The binder, an antibody Fv, covered a surface of loops and flanking helices on glutaredoxin from Candidatus Nanohalobia. This surface included a glutamine-arginine-glycine-valine loop, the strand residues beside it, an exposed tyrosine and a lysine-bearing helix.

Target sequence: MSEEIEVFTTPTCPYCTKIKKWLDENNHSYKEHNVGEDKEQAKRMIQRTGQRGVPQTFIGDETVLGFQPDKIEKAIQKEIES

Starting binder: VH: EVQLVESGPGLVKPSETLSLTCTVSRFTSYVDLWTWIRQPPGKGLEWIGGILLIGLTAYSSWAKSRVTISVDTSKNQFSLKLSSVTAADTAVYYCARGIRGGEKFTSYIDLWGQGTLVTVSS VL: DIQMTQSPSSLSASVGDRVTITCQSIKSSSDLSVGWYQQKPGKAPKLLIYETSNLQSGVPSRFSGSGSGTDFTLTISSLQPEDFATYYCAGVESGSSGTTFGQGTKVEIK

Predicted complex (target, then binder):
Amino acid sequence: MSEEIEVFTTPTCPYCTKIKKWLDENNHSYKEHNVGEDKEQAKRMIQRTGQRGVPQTFIGDETVLGFQPDKIEKAIQKEIES
Amino acid sequence: EVQLVESGPGLVKPSETLSLTCTVSRFTSYVDLWTWIRQPPGKGLEWIGGILLIGLTAYSSWAKSRVTISVDTSKNQFSLKLSSVTAADTAVYYCARGIRGGEKFTSYIDLWGQGTLVTVSS
Amino acid sequence: DIQMTQSPSSLSASVGDRVTITCQSIKSSSDLSVGWYQQKPGKAPKLLIYETSNLQSGVPSRFSGSGSGTDFTLTISSLQPEDFATYYCAGVESGSSGTTFGQGTKVEIK
């Protein structure tokens, strides 16, 4: 499934805007979770990473905290190899 | 605009439980930490702990054995219980909102209640 | 737990002066940041600076923050009458929910 990228965001998060723009410009599709309003996804995010900060990007079994495009690209390549 | 108001008894007897409630005009986010901070008269600020709306809590090292923080989203309230109080627990108690800011996922307190004085005295 | 030490404990300054307050941690950590808070008598604290150097919305640009590692500074470039208050630094480690306040610095008019 090529859409295993999930981005956890809030509406007022500047780095969330940057990461979505970067994903779009690099032709990566993703599902966005607004963790300011979605209790279930906020809980899932925090339970998986131990962090309540946004953005967070889940790529299969990999997680990337914050705006780190190089780490996202590396995680995508790792997911392709598995 | 979000407002926070502390309420509860201003006088508590030694060895009893201090109990405070913070009423918020609205809870803003599942990732904000709804926080208690205190300030003994004439002294500095001391972070106690906080709660996420999903129920997950964080406490300072000294608070873990004596403090329970809880939230009731249906009432727009979160609360503090501090057991076995002594005169050292006399302070102004603030409820507050902790947000994550910047690039490093660090927490900062951007909204504060007016504070309520709690005196521990027999 | 991180401990934060502010200096000076108090200072006297005139309107227009440049004021510098420092905050040091005992424990060195590359992931340590500070927030700076202003508190006037009888009032709740107000956030000025978050993540060491970021100015909070609505705070005048005469306030600035800097530092890294164990040493952090709040600067008021030209002290105004409304700036007489007590200032607290607050140490925050990356990934931690906890906050450790310094003991405060009282800025008085002279």

All complexes were modeled, and all outcomes were predictions drawn from them, not measurements. Residues are numbered sequentially along each chain, without an antibody numbering scheme. Each variant was made from, and compared with, the best design so far, called the baseline.

## Variant 1: heavy-chain V31D and I99Q

Heavy-chain Val31 lay against target Val35 and Arg52 and made a backbone hydrogen bond to the arginine, which heavy-chain Ile99 only grazed. The variant was strongly disfavored by the calculation. No reliable complex emerged. A carboxylate beside target Val35 may have been costly to bury, but the edits were not tested separately.

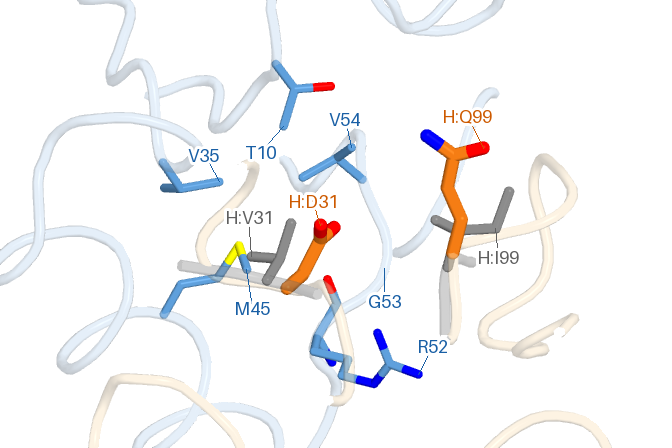
Heavy-chain V31D and I99Q are overlaid near target Val35 and Arg52, with old side chains gray, new ones orange and target residues blue. The close-ups each come from a single predicted structure, whose polar contacts are dashed; the text goes by what most predictions agree on, which may be fewer bonds.

## Variant 2: heavy-chain I99A and G102S

Heavy-chain Ile99 and Gly102 had only marginal contact with target Arg52 and Tyr15, respectively. Predicted affinity increased, and both edits entered the baseline. Heavy-chain Ser102 now rested on target Tyr15, while Ala99 remained peripheral. Target Arg52 gained a backbone hydrogen bond from heavy-chain Gly98 and lost its packing with heavy-chain Leu52. Either new contact could have contributed.

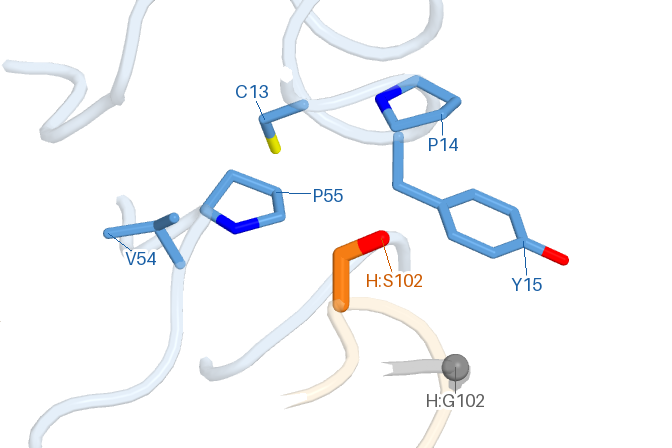
Heavy-chain G102S is overlaid near target Cys13, Pro14 and Tyr15.

## Variant 3: heavy-chain F105L

Heavy-chain Phe105 covered a patch formed by target Gln51, Gly53, Val54, Gln56, Leu65 and Gly66. The variant ranked far lower and could not be placed with confidence. Glycines leave backbone exposed, and a flat ring probably fitted that surface better than a branched side chain.

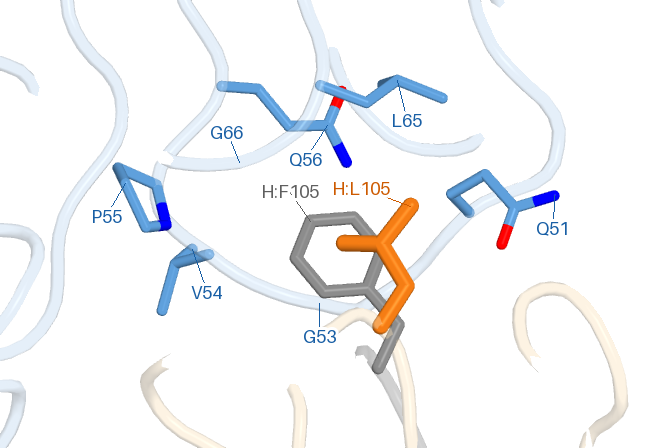
Heavy-chain F105L is shown with target Gly53, Val54, Leu65 and Gly66.

## Variant 4: heavy-chain S29K and light-chain G95N

Heavy-chain Ser29 brushed target Thr10, Val35 and Gly36, and light-chain Gly95 just reached target Gln51. The pair was predicted to weaken binding greatly. The binding geometry became uncertain, leaving no contacts to show which of the larger side chains was responsible.

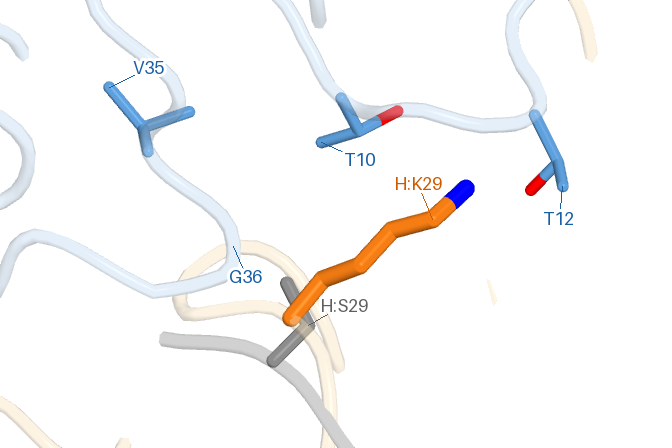
Heavy-chain S29K is overlaid near target Thr10, Val35 and Gly36.

## Variant 5: heavy-chain F105M

The ring of heavy-chain Phe105 spanned the target patch from Gln51 to Gly66. Methionine was inferior by the score, though less so than leucine had been. It retained packing only with target Gly53 and Leu65, suggesting that a flexible chain could replace just part of the ring's surface.

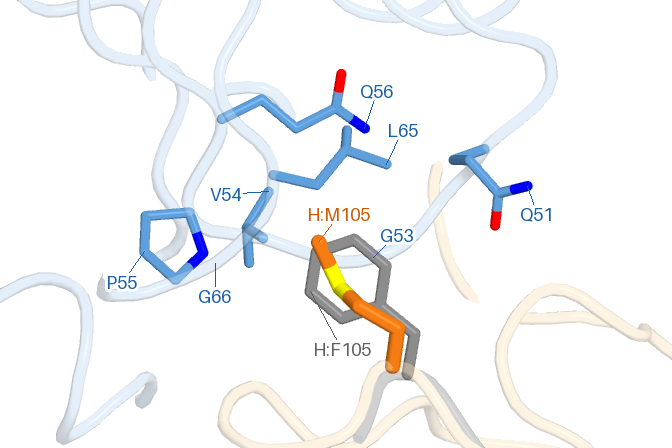
Heavy-chain F105M is shown with target Gly53, Gln56 and Leu65.

## Variant 6: heavy-chain Y30V

Heavy-chain Tyr30 lay along target Glu37, Asp38, Lys39 and Ala42, and its backbone hydrogen-bonded to that of target Gly36. Predicted affinity decreased sharply, with no dependable model of the complex. The short, β-branched valine probably could not cover this stretch and may also have disturbed the backbone pairing.

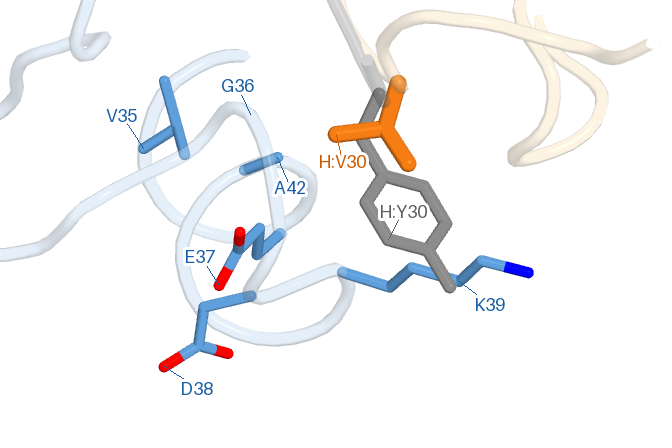
Heavy-chain Y30V is shown with target Gly36, Glu37, Asp38 and Lys39.

## Variant 7: heavy-chain E103W and F105V, light-chain S97Y

Heavy-chain Glu103 contacted target Tyr15, heavy-chain Phe105 covered its patch, and light-chain Ser97 skimmed target Arg52. The combination ranked far lower and gave no trustworthy orientation. Loss of the phenylalanine was a plausible cause, although the other edits could have contributed.

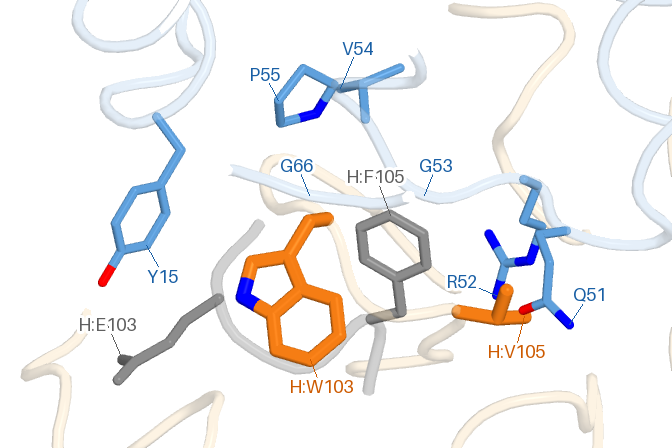
Heavy-chain F105V and E103W are shown with target Tyr15, Gly53 and Val54.

## Variant 8: heavy-chain L52I and E103D

Heavy-chain Leu52 lightly touched target Ile46 and Arg52, while heavy-chain Glu103 leaned on target Tyr15. The calculation disfavored the variant. Both new residues kept those contacts, but heavy-chain Gly98 lost its hydrogen bond to target Arg52, and heavy-chain Ser102 its packing on target Tyr15. Even conservative edits had apparently shifted the CDR-H3 loop.

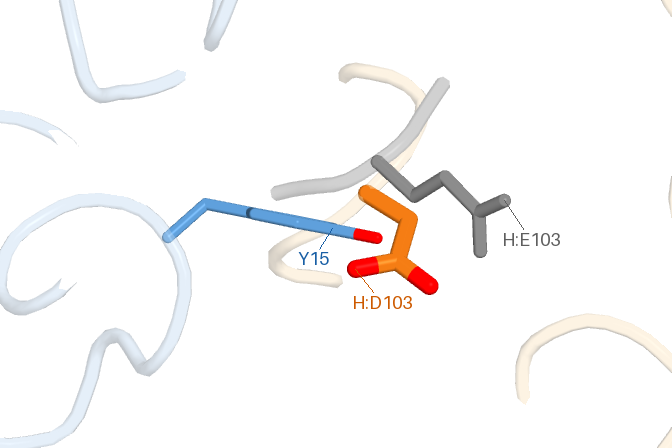
Heavy-chain E103D is shown beside target Tyr15.

## Variant 9: heavy-chain S29R, R100I and E103Y

Heavy-chain Ser29 sat at the rim near target Gly36, and heavy-chain Glu103 met target Tyr15. Heavy-chain Arg100 hydrogen-bonded to target Thr10 and lay against target Arg52 and Gly53. The edits were predicted to strengthen binding greatly, and all three joined the baseline.

Heavy-chain Arg29 now packed against target Gly36, and heavy-chain Tyr103 against target Tyr15. Heavy-chain Ile100 kept the arginine's packing without its hydrogen bond. Removing a positive charge beside target Arg52 may have helped, as may pairing two aromatic rings, but this variant could not apportion the credit.

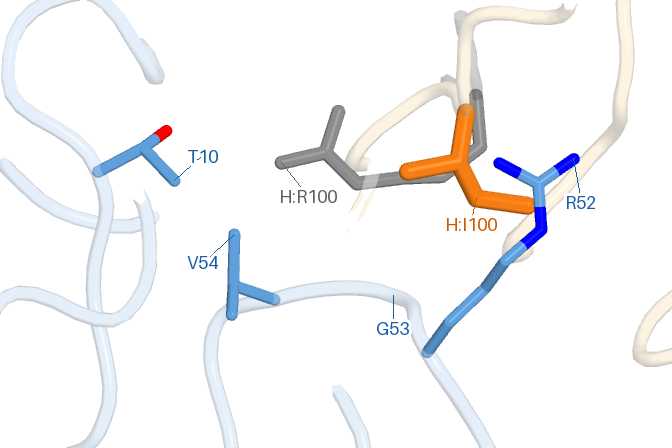
Heavy-chain R100I is shown with target Thr10, Arg52 and Gly53.

## Variant 10: heavy-chain I100R

This reversion replaced heavy-chain Ile100, which rested on target Arg52 and Gly53. It was far inferior by the score, and no convincing complex formed in the model. Isoleucine therefore mattered in this baseline, probably by packing without charge repulsion. Earlier designs had accommodated arginine, so its cost may have depended on its neighbors.

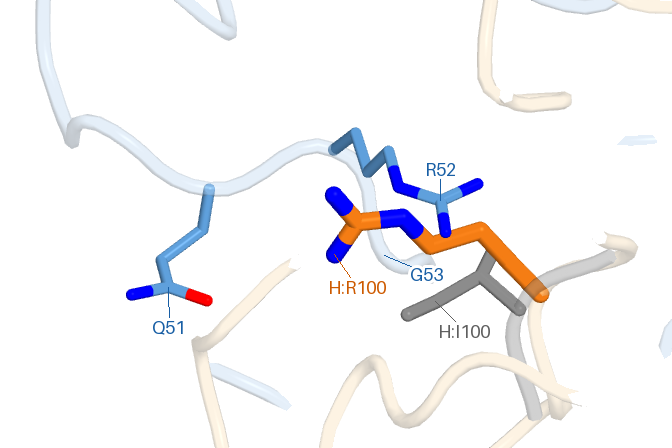
Heavy-chain I100R is overlaid near target Gln51, Arg52 and Gly53.

## Variant 11: heavy-chain F105L and light-chain S97K

Heavy-chain Phe105 still covered its patch, and light-chain Ser97 grazed target Arg52. Predicted affinity decreased steeply. Heavy-chain Leu105 reached only target Gly53, Val54 and Gly66, and light-chain Lys97 found no consistent partner. Heavy-chain Ser102 moved from target Tyr15 to Cys13, while heavy-chain Tyr103 gained target Pro14. Reduced coverage of the patch likely contributed to the decline.

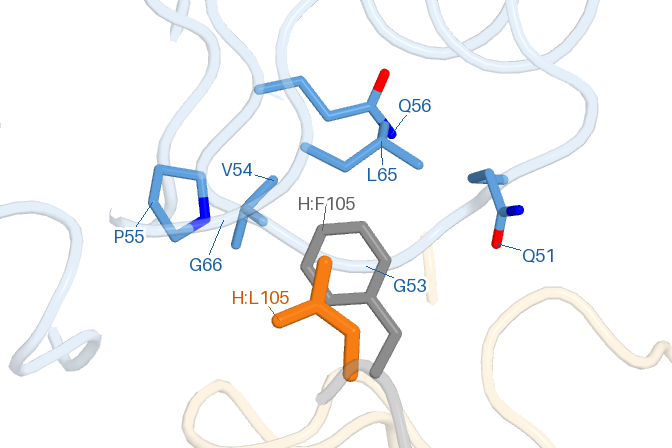
Heavy-chain F105L is shown with target Gly53, Val54 and Gly66.

## Variant 12: heavy-chain T28S, V31F and F105W

Heavy-chain Thr28 brushed target Gly36, heavy-chain Val31 engaged target Val35 and Arg52, and heavy-chain Phe105 occupied its patch. The variant ranked far lower, and the binder sat differently. Heavy-chain Phe31 lay on the target helix from Lys39 to Ile46, while heavy-chain Ser28 had no stable contact. Heavy-chain Trp105 met target Thr10, Val35, Ala42 and Val54 and hydrogen-bonded to the Arg52 backbone. One or both bulkier residues may not have fitted the original arrangement.

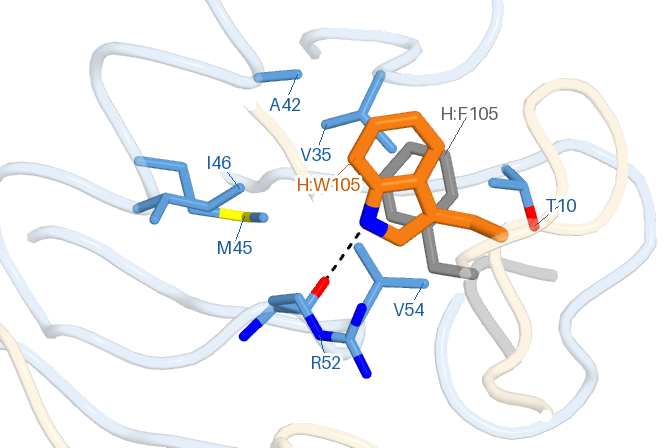
Heavy-chain F105W is overlaid near target Thr10, Val35, Ala42 and Arg52.

## Variant 13: heavy-chain F105N and S107D

Heavy-chain Phe105 lay across the patch around target Gly53, and heavy-chain Ser107 hydrogen-bonded to target Arg52. The edits were predicted to weaken binding. Heavy-chain Asn105 hydrogen-bonded to target Gln51 and the Gly53 backbone, and heavy-chain Asp107 formed a salt bridge with target Arg52. Heavy-chain Ser102 lost its packing on target Tyr15. The polar bonds, which compete with water, apparently did not repay the lost packing.

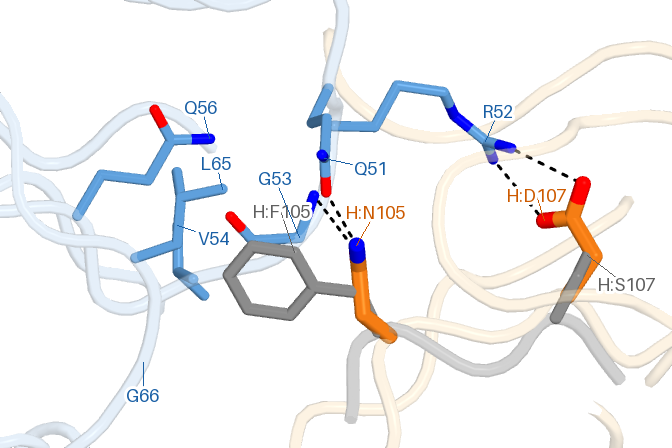
Heavy-chain F105N and S107D are shown with target Gln51, Arg52 and Gly53.

## Variant 14: heavy-chain T28Y and A99W, light-chain G95L

Heavy-chain Thr28 and Ala99 scarcely reached target Gly36 and Arg52, respectively, while light-chain Gly95 made a backbone hydrogen bond to target Gln51. The calculation strongly disfavored the variant. Light-chain Leu95 exchanged that bond for packing, heavy-chain Tyr28 stayed marginal, and heavy-chain Trp99 made no lasting contact. Heavy-chain Ile54 also lost its packing on target Lys39. The added bulk seemed to disturb more than it supplied.

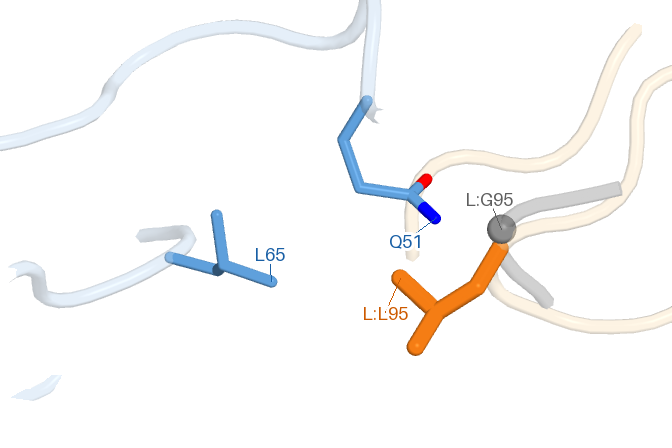
Light-chain G95L is shown with target Gln51 and Leu65.

## Variant 15: heavy-chain R29S

This reversion replaced heavy-chain Arg29, which rested on target Gly36. The variant ranked higher and became the baseline. Heavy-chain Ser29 only skimmed target Val35 and Gly36, but heavy-chain Tyr30 regained packing on target Ala42, perhaps because a smaller neighbor let it settle. The gain in variant 9 thus probably came despite the arginine at this position.

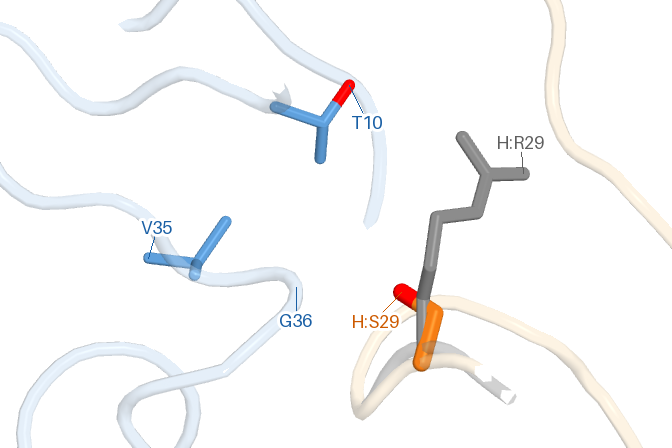
Heavy-chain R29S is shown with target Thr10, Val35 and Gly36.

## Variant 16: heavy-chain I54N

Heavy-chain Ile54 pressed against target Lys43 and Ile46. Predicted affinity decreased greatly. Asparagine hardly reached either residue, and heavy-chain Tyr30 lost target Ala42, although light-chain Ser97 gained a hydrogen bond to target Arg52. An amide was probably a poor match for the nonpolar surface of an isoleucine and a lysine's hydrocarbon stem.

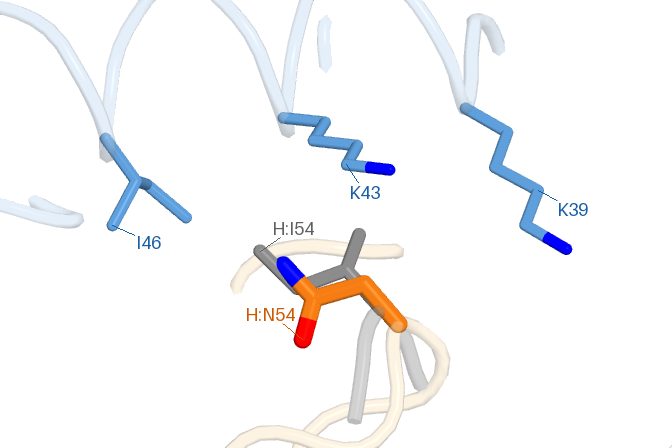
Heavy-chain I54N is shown with target Lys39, Lys43 and Ile46.

## Variant 17: heavy-chain T28S

Heavy-chain Thr28 made glancing contact with target Gly36. The variant ranked about level with the baseline, which was retained. Serine made the same faint contact, suggesting that the threonine methyl group contributed little.

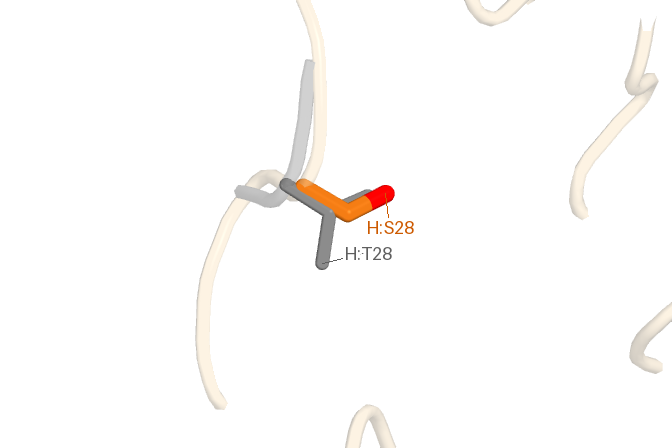
Heavy-chain T28S is shown with no target residue near enough to draw.

## What the predictions favored

The best design was variant 15, carrying heavy-chain I99A, R100I, G102S and E103Y. It ranked far higher than the starting binder, and its interface was modeled with confidence.

Final binder: VH: EVQLVESGPGLVKPSETLSLTCTVSRFTSYVDLWTWIRQPPGKGLEWIGGILLIGLTAYSSWAKSRVTISVDTSKNQFSLKLSSVTAADTAVYYCARGAIGSYKFTSYIDLWGQGTLVTVSS VL: DIQMTQSPSSLSASVGDRVTITCQSIKSSSDLSVGWYQQKPGKAPKLLIYETSNLQSGVPSRFSGSGSGTDFTLTISSLQPEDFATYYCAGVESGSSGTTFGQGTKVEIK

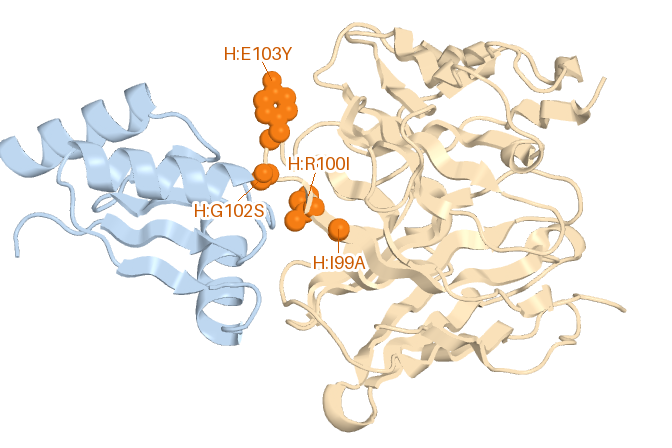
The final complex is shown with the target pale blue, the binder pale orange and side chains that differ from the start as orange spheres.

The predictions favored an interface carried mainly by the heavy chain: Phe105 on the target patch around Gly53 and Leu65, Tyr30 along target Gly36 to Ala42, nonpolar Ile54 against target Lys43 and Ile46, and uncharged Ile100 beside target Arg52. Single edits supported each of these choices.

Other preferences were less certain because they rested on modeled contacts and combined edits. Heavy-chain Ser102 and Tyr103 covered target Tyr15. Heavy-chain Val31, Gly98 and Ser107 hydrogen-bonded to target Arg52, and light-chain Gly95 to target Gln51. Small residues appeared to suit that light-chain position and heavy-chain position 99.

The calculation disfavored every variant that replaced heavy-chain Phe105, whether with an aliphatic, polar or larger aromatic residue. It also argued against a polar residue at heavy-chain position 54, a short one at 30, and long, positively charged side chains at 29 and 100.